Interviewer: The target is a Deferribacterales protein containing a calcium/calmodulin-dependent protein kinase II association domain: MNEKSLWKFLEKHLNAIYSGDFKTYEETSHKDLTLYEWFVAPHRIEGLSFHKFMMENNWASTHDGFNIHLTNKKAQVYNDTAILTYTLIISYKNEGKIEHKVVNETRVVIKFGNTLKVVHVHKSPGK

The starting antibody Fv is: VH: QVQLQHSGGGLEQPGGSLRISCAASGFTVSNYIMSWVRQAPGKGLQWVSTIKRDPNDKHYADSVRGRFTVSRDTSKNMVYLQMNSLRVEDTALYYCVKMTFESHFWGQGTLVTVSS VL: DIQMTQSPATLSVSPGETVTLSCRASQSVVPFLAWYRHKAGQAPMILVSGARLRASGAPARFSGSGYGTEFTLTITSLQSEDFAVYYCLQFYQEPYTFGQGTKVEVK

Modelled complex:
């Protein structure tokens, strides 16, 4: 795995989320996905259902237009495993207002044969 | 401000039909999960139906399946519940609910009474 | 269908007390668990979503907790408007299901 391909993969994965492309999101995620979301609960969320709900509902307004910026990027590569850390800045229009979110994220990516999949997500406030 | 205004409630006979409506302002109904929830006299809350962002993604409680149809009109920002083959047990206060993960906003409800 | 079981059925308490209400799901519904306060003559008011996320507009005296299938709602310093019926809701999968409710009444 090289860093350029990892960041290209991550951009594909994030663009799928905020454009509402569940097929691509599912293809770039492992079915055993785990995540921590600071605003949800003090416990681990498992599977793809949380992001599916958010893509279908809470994040629906981003599907008509959004901008993603990744800053503070670092890739740690260990054989077939990569730990990607970054700050996500996302801008979108919601019900006539421009909104901005800043989130610190960790995504763990594993290579399975010729495909990459996200297996873990950890989020914290970025501001 | 988010608002949900109900209309169309009333008295019907068993076997009759009624359409209840929920007019939304402050948000676009087609961007959210919209649900109908009812409460019969002396009973708890019961989920009735849901329509999701995909308009073909509709769900119904077993007690109303085949008799009730949820729909929406995006141009009027309205959600509807068409109630056919009404039964006495359908008597309830009917609420429409806007659902996001962190917030569920309820209208004040409309009363449907089914009696002879 | 996912069954939601609330306990106790009724709770008799005085104003100013701290109370804890329980909700059990027949399978994991995390994080799709909400708590409501329902006063007679009013629409239900959401207090908590995501098991522990206090809803916008909900008083700070309400807090949610829980793991897996076991969830609690805590009300600190009960106010007069808190004497009502409380419901938990799972919205993990259809049919969405409520618990049967807990009535909190004045002692």
């Amino acid at each position: 795995m090289n860093e350029k391909s990892l960041w290209k993969f991550l951009e594909k994965h994030l663009n799928a989320i905020y454009s509402g492309d569940f097929k691509t999101y599912e293809e770039t995620s492992h079915k055993d996905l785990t995540l921590y979301e600071w605003f949800v609960a003090p416990h681990r969320i498992e599977g793809l259902s949380f992001h599916k709900f958010m893509m279908e509902n809470n994040w629906a307004s981003t599907h008509d237009g959004f901008n993603i910026h990744l800053t503070n990027k670092k890739a740690q590569v260990y054989n077939d495993t990569a730990i990607l850390t970054y700050t996500l800045i996302i801008s979108y229009k919601n019900e006539g207002k421009i909104e901005h979110k800043v989130v610190n994220e960790t995504r763990v990516v594993i290579k399975f044969g010729n495909t990459l999949k996200v297996v873990h997500v950890h989020k914290s406030p970025g501001k | 401000q988010v608002q949900l205004q109900h209309s169309g409630g009333g008295l019907e006979q068993p076997g009759g039909s009624l359409r209840i409506s929920c007019a939304a302002s402050g948000f676009t109904v087609s961007n959210y999960i919209m649900s109908w929830v009812r409460q019969a006299p002396g009973k708890g809350l019961q989920w009735v139906s849901t329509i999701k962002r995909d308009p073909n993604d509709k769900h119904y409680a077993d007690s109303v399946r085949g008799r009730f149809t949820v729909s929406r009109d995006t141009s009027k920002n309205m959600v509807y519940l068409q109630m056919n083959s009404l039964r006495v047990e359908d008597t309830a206060l009917y609420y429409c609910v806007k659902m996001t993960f962190e917030s569920h906003f309820w209208g004040q409800g409309t009363l449907v009474t089914v009696s002879s | 269908d996912i069954q939601m079981t609330q306990s106790p059925a009724t709770l008799s308490v005085s104003p100013g007390e701290t109370v804890t209400l329980s909700c059990r799901a027949s399978q994991s519904v995390v994080p799709f668990l909400a708590w409501y306060r329902h006063k007679a003559g009013q629409a239900p008011m959401i207090l908590v979503s995501g098991a522990r996320l206090r809803a916008s507009g909900a008083p700070a005296r309400f807090s949610g907790s829980g793991y897996g299938t076991e969830f609690t709602l805590t009300i600190t310093s009960l106010q007069s408007e808190d004497f009502a019926v409380y419901y938990c809701l799972q919205f993990y999968q259809e049919p969405y299901t409520f618990g049967q409710g807990t009535k909190v009444e004045v002692k």

Where do they meet?

Designer: Mainly at a helical patch of the target, including V40, F50, F53, M54, N57 and N58. Heavy F101 and light P31, F32 and F91 cover its hydrophobic part, while the target's H43, H63 and E95 offer polar contacts around it. Numbering is sequential along each chain; antibody residues are marked heavy or light, and the others are the target's. All structures and all gains, losses and ties here are computed, not measured.

Interviewer: What do light V30S and light L53M do in the first round?

Designer: The valine, in CDR-L1, rests against H43, and the leucine, in CDR-L2, grazes F39. The pair ranks about level with the start, which remains the running best. Methionine reaches F39 more fully, but serine only brushes H43, and heavy R53 loses H63. These shifts may offset each other.

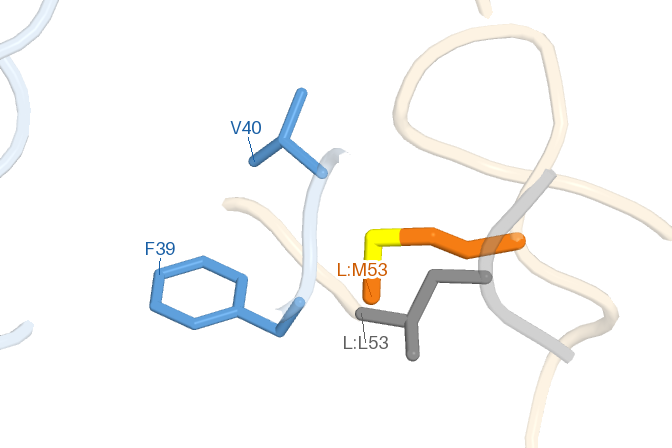
Light L53M beside target F39 and V40, with the old side chain gray, the new one orange and the target blue. In every panel, a dashed line is a polar contact in that particular model; a bond that most other predictions lack is treated as absent in the text.

Interviewer: And heavy F101W with light G50N?

Designer: The CDR-H3 phenylalanine nestles among V40, F50, F53 and M54, its backbone hydrogen-bonded to N58. The glycine makes no consistent contact. This design is far less likely to bind, by the model, and has no reliable placement. Either larger residue could crowd the interface.

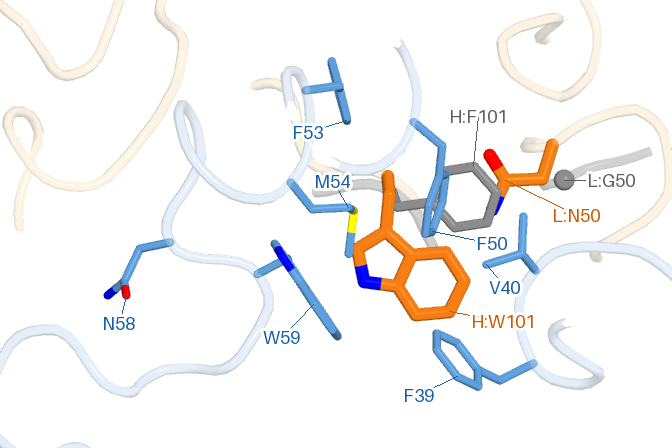
Heavy F101W and light G50N, with target V40, F50, F53 and M54.

Interviewer: What about heavy T100G?

Designer: That threonine lightly touches F53, N57 and N58. The mutation is predicted to bind worse. Glycine no longer reaches N58, and neighboring heavy F101 and E102 lose their hydrogen bonds to it. Glycine's flexibility probably loosens the loop that positions them.

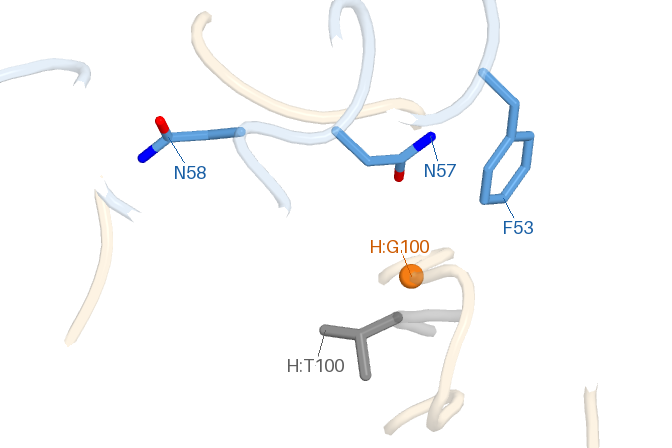
Heavy T100G near target F53, N57 and N58.

Interviewer: Further along that loop, heavy E102S?

Designer: The glutamate hydrogen-bonds to N58. Replacing it is expected to reduce affinity. Serine meets W59 instead, and the heavy F101 backbone also lets go of N58. The shorter side chain seems unable to anchor the loop there.

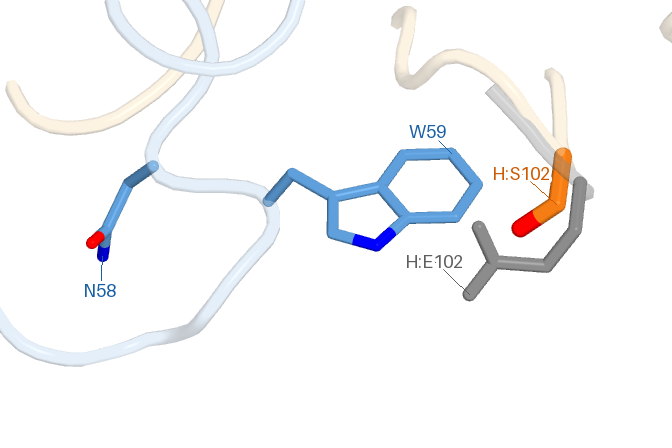
Heavy E102S with target N58 and W59.

Interviewer: How do heavy F101P and light F32Y fare together?

Designer: Both phenylalanines lie against F50 and F53. The result is a large predicted loss, with no dependable binding arrangement. Proline removes an aromatic ring and constrains the backbone, while tyrosine brings a hydroxyl to a greasy surface. Either could be responsible.

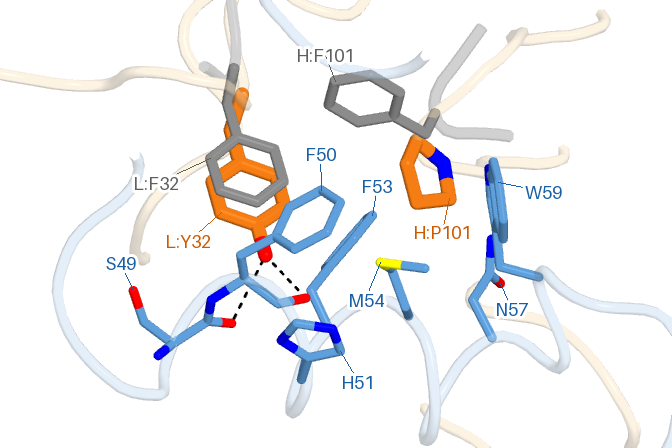
Heavy F101P and light F32Y around target F50, F53 and M54.

Interviewer: What happens with heavy R53K?

Designer: This CDR-H2 arginine leans on A60 and H63 and hydrogen-bonds to the latter. The lysine version ranks higher and becomes the running best. It keeps the positive charge and touches H63, but without the hydrogen bond, so the contacts don't explain the gain.

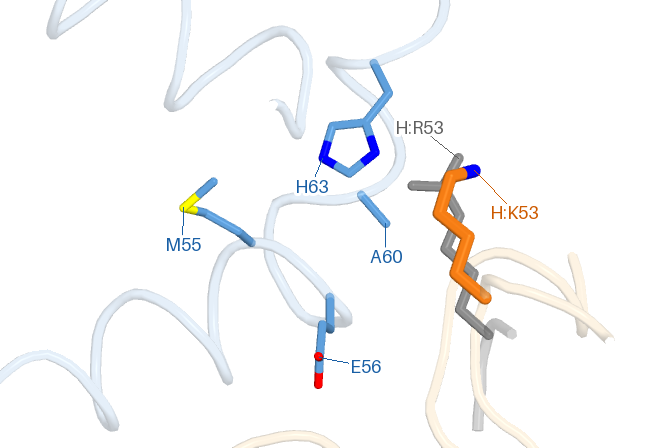
Heavy R53K near target A60 and H63.

Interviewer: On that background, heavy I33V?

Designer: The CDR-H1 isoleucine contacts F53 and N57, with a backbone hydrogen bond to N57. Valine is predicted to bind worse. It only skims N57, the antibody shifts, and the backbone bonds from heavy M99 to N57 and heavy F101 to N58 disappear. Losing snug contact here may unseat CDR-H3.

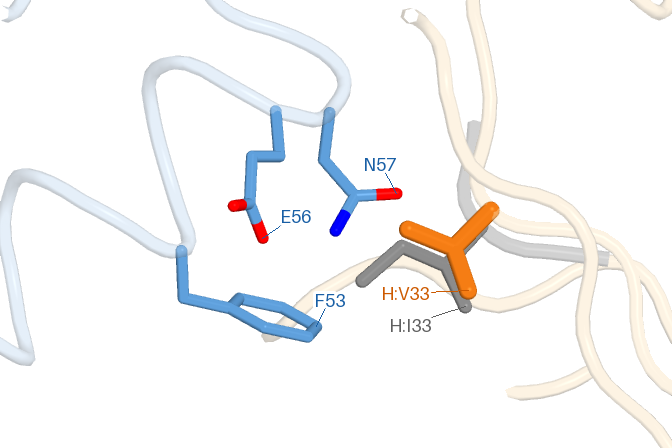
Heavy I33V with target F53, E56 and N57.

Interviewer: And the charge reversal heavy D57K?

Designer: The CDR-H2 aspartate sits near E56, negative beside negative. The mutation ranks lower. Lysine does form a salt bridge with E56, and heavy Y32 gains contact with N58, but heavy F101 and E102 lose their N58 hydrogen bonds. Those apparently matter more than the new charge pair.

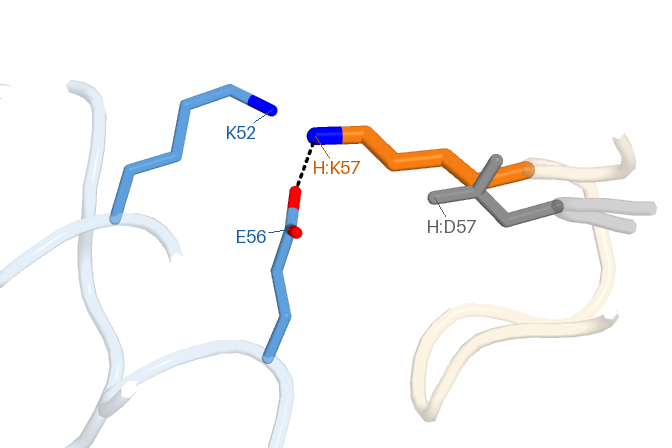
Heavy D57K beside target K52 and E56.

Interviewer: What comes of light R52H with light E94I?

Designer: In the running best, that CDR-L2 arginine just brushes P42 and H43, and the CDR-L3 glutamate has no regular partner. Predicted binding is essentially unchanged, so neither mutation is kept. Histidine settles against both target residues and hydrogen-bonds to H43, heavy K52 meets E56, and isoleucine finds no lasting contact. Added contacts need not add up to a gain.

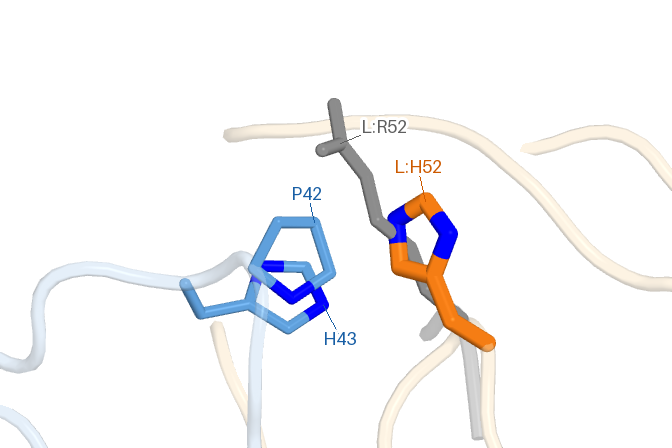
Light R52H with target P42 and H43.

Interviewer: How about light P31M?

Designer: The proline sits against I45 and F50. Methionine ranks about the same and is not carried forward. It touches V40 and F50, with the antibody docked differently. One hydrophobic contact may substitute for another, though the changed orientation clouds the comparison.

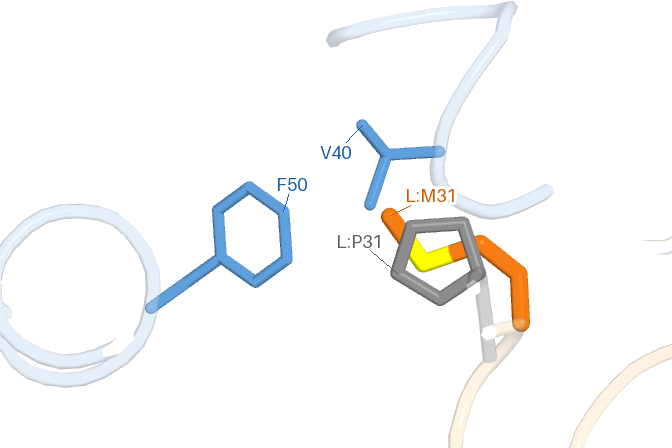
Light P31M near target V40 and F50, with the old binder overlaid on the new pose.

Interviewer: What if light R52H is paired with heavy I33P?

Designer: Again, the arginine skims P42 and H43, and the isoleucine contacts F53 and N57. This combination is expected to enhance affinity, and both mutations join heavy R53K in the running best. Histidine repeats its close fit and hydrogen bond to H43. Proline lies against E56 and N57, heavy Y32 reaches A60, and heavy D57 no longer sits close to E56. Meanwhile, heavy K53 loosens from H63, and heavy M99 loses its N57 bond.

Unlike valine, proline stays in close contact with the helix, perhaps by reshaping CDR-H1. Neither mutation is tested alone, however, so the credit belongs to the pair.

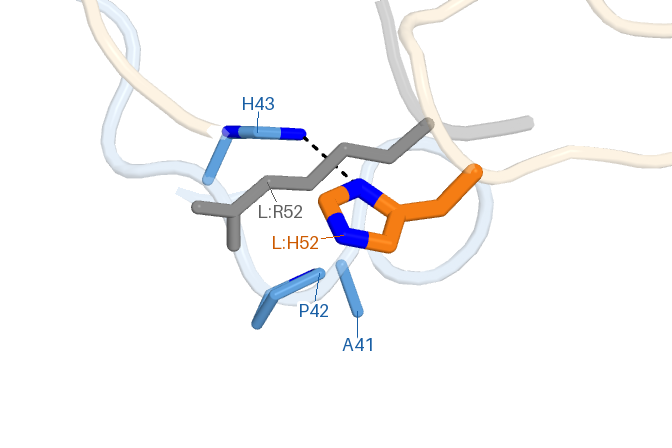
Light R52H beside target A41, P42 and H43.

Interviewer: Next, heavy Y32F with light F32P?

Designer: The tyrosine rests on N57 and A60, and the phenylalanine spans S49, F50 and F53. Together the mutations rank far lower. The antibody shifts: heavy F32 moves to S61 and D64, light P32 retains only F53, and heavy T28 loses its hydrogen bonds to E95. Removing the light-chain ring plausibly weakens the hydrophobic center, but the missing tyrosine hydroxyl could contribute too.

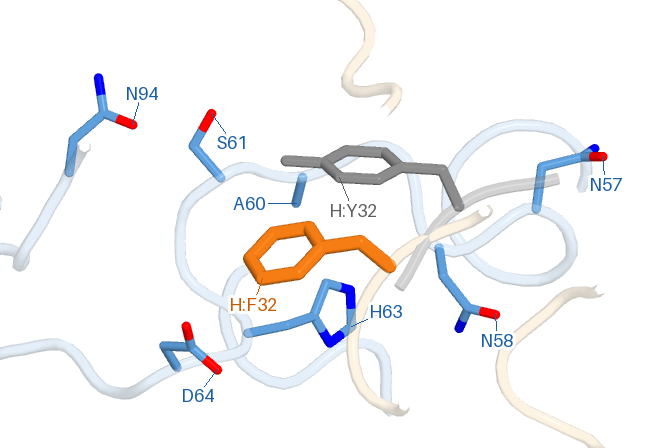
Heavy Y32F with target N57, A60, S61 and D64.

Interviewer: And heavy F101L by itself?

Designer: The ring now contacts F39, V40, F50, F53 and M54, and the backbone bonds to N58. Leucine is far less likely to bind, by the model. It keeps only M54. Hydrophobicity alone seems insufficient: the pocket appears to suit phenylalanine's flat shape and size, consistent with the tryptophan and proline rounds.

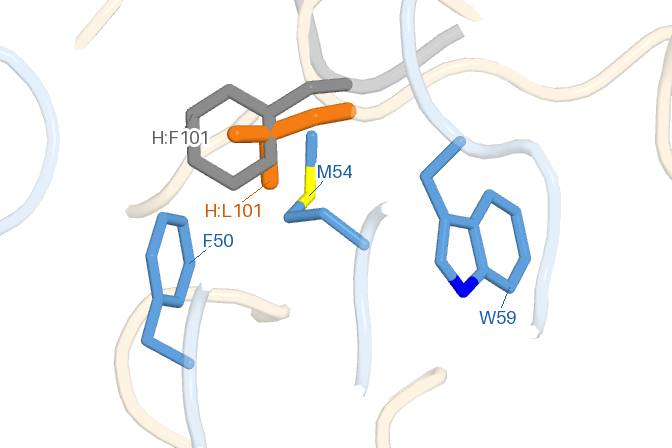
Heavy F101L near target F50, M54 and W59, with the old binder overlaid on the new pose.

Interviewer: What about heavy K53Y with light P31V?

Designer: The lysine grazes H63 and D64, while the proline fits against V40, I45 and F50. The pair is predicted to bind much worse. Tyrosine contacts A60 and H63 and hydrogen-bonds to D64, but heavy Y32 loses A60. Valine has only glancing contacts and misses F50, which proline and methionine both reach, and light V30 leaves H43. Either mutation could be displacing its neighbors.

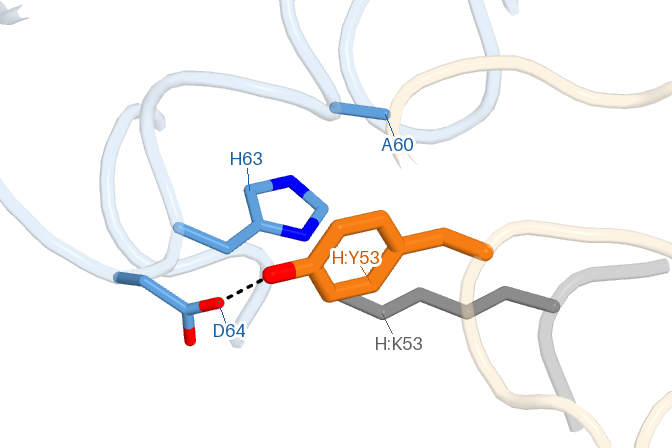
Heavy K53Y with target A60, H63 and D64.

Interviewer: Which design is best overall?

Designer: The one carrying heavy R53K, heavy I33P and light R52H: VH: QVQLQHSGGGLEQPGGSLRISCAASGFTVSNYPMSWVRQAPGKGLQWVSTIKKDPNDKHYADSVRGRFTVSRDTSKNMVYLQMNSLRVEDTALYYCVKMTFESHFWGQGTLVTVSS VL: DIQMTQSPATLSVSPGETVTLSCRASQSVVPFLAWYRHKAGQAPMILVSGAHLRASGAPARFSGSGYGTEFTLTITSLQSEDFAVYYCLQFYQEPYTFGQGTKVEVK

It ranks far higher than the start, although confidence in its predicted interface is only moderate.

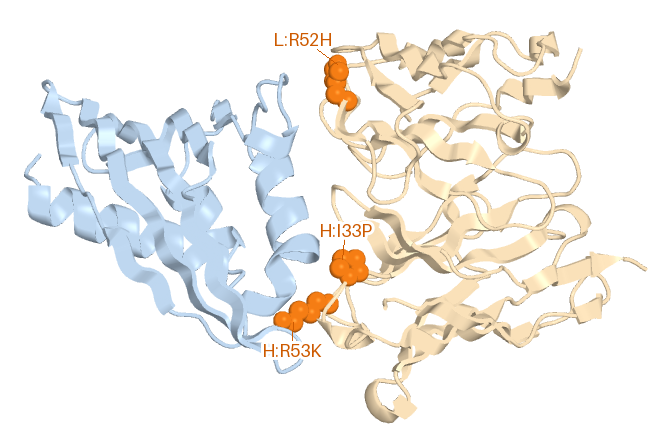
The final complex, with the target pale blue, the binder pale orange and the side chains that differ from the start as orange spheres.

Interviewer: So what does this target want from a binder?

Designer: The predictions favor aromatic cover over F50 and F53, above all heavy F101, supported by light F32 and F91, with a hydrophobic residue reaching F50 from light 31. They also favor heavy T100 and E102, which appear to hold CDR-H3 against N58.

Around that center, they prefer lysine to arginine at heavy 53, and the combination of heavy P33 against E56 and N57 with light H52 bonded to H43. In the best design, heavy T28 also bonds to E95, and heavy K52 forms a salt bridge with E56. They disfavor replacing the central phenylalanines, trimming CDR-H3 side chains, and gaining a peripheral salt bridge at the cost of the N58 hydrogen bonds.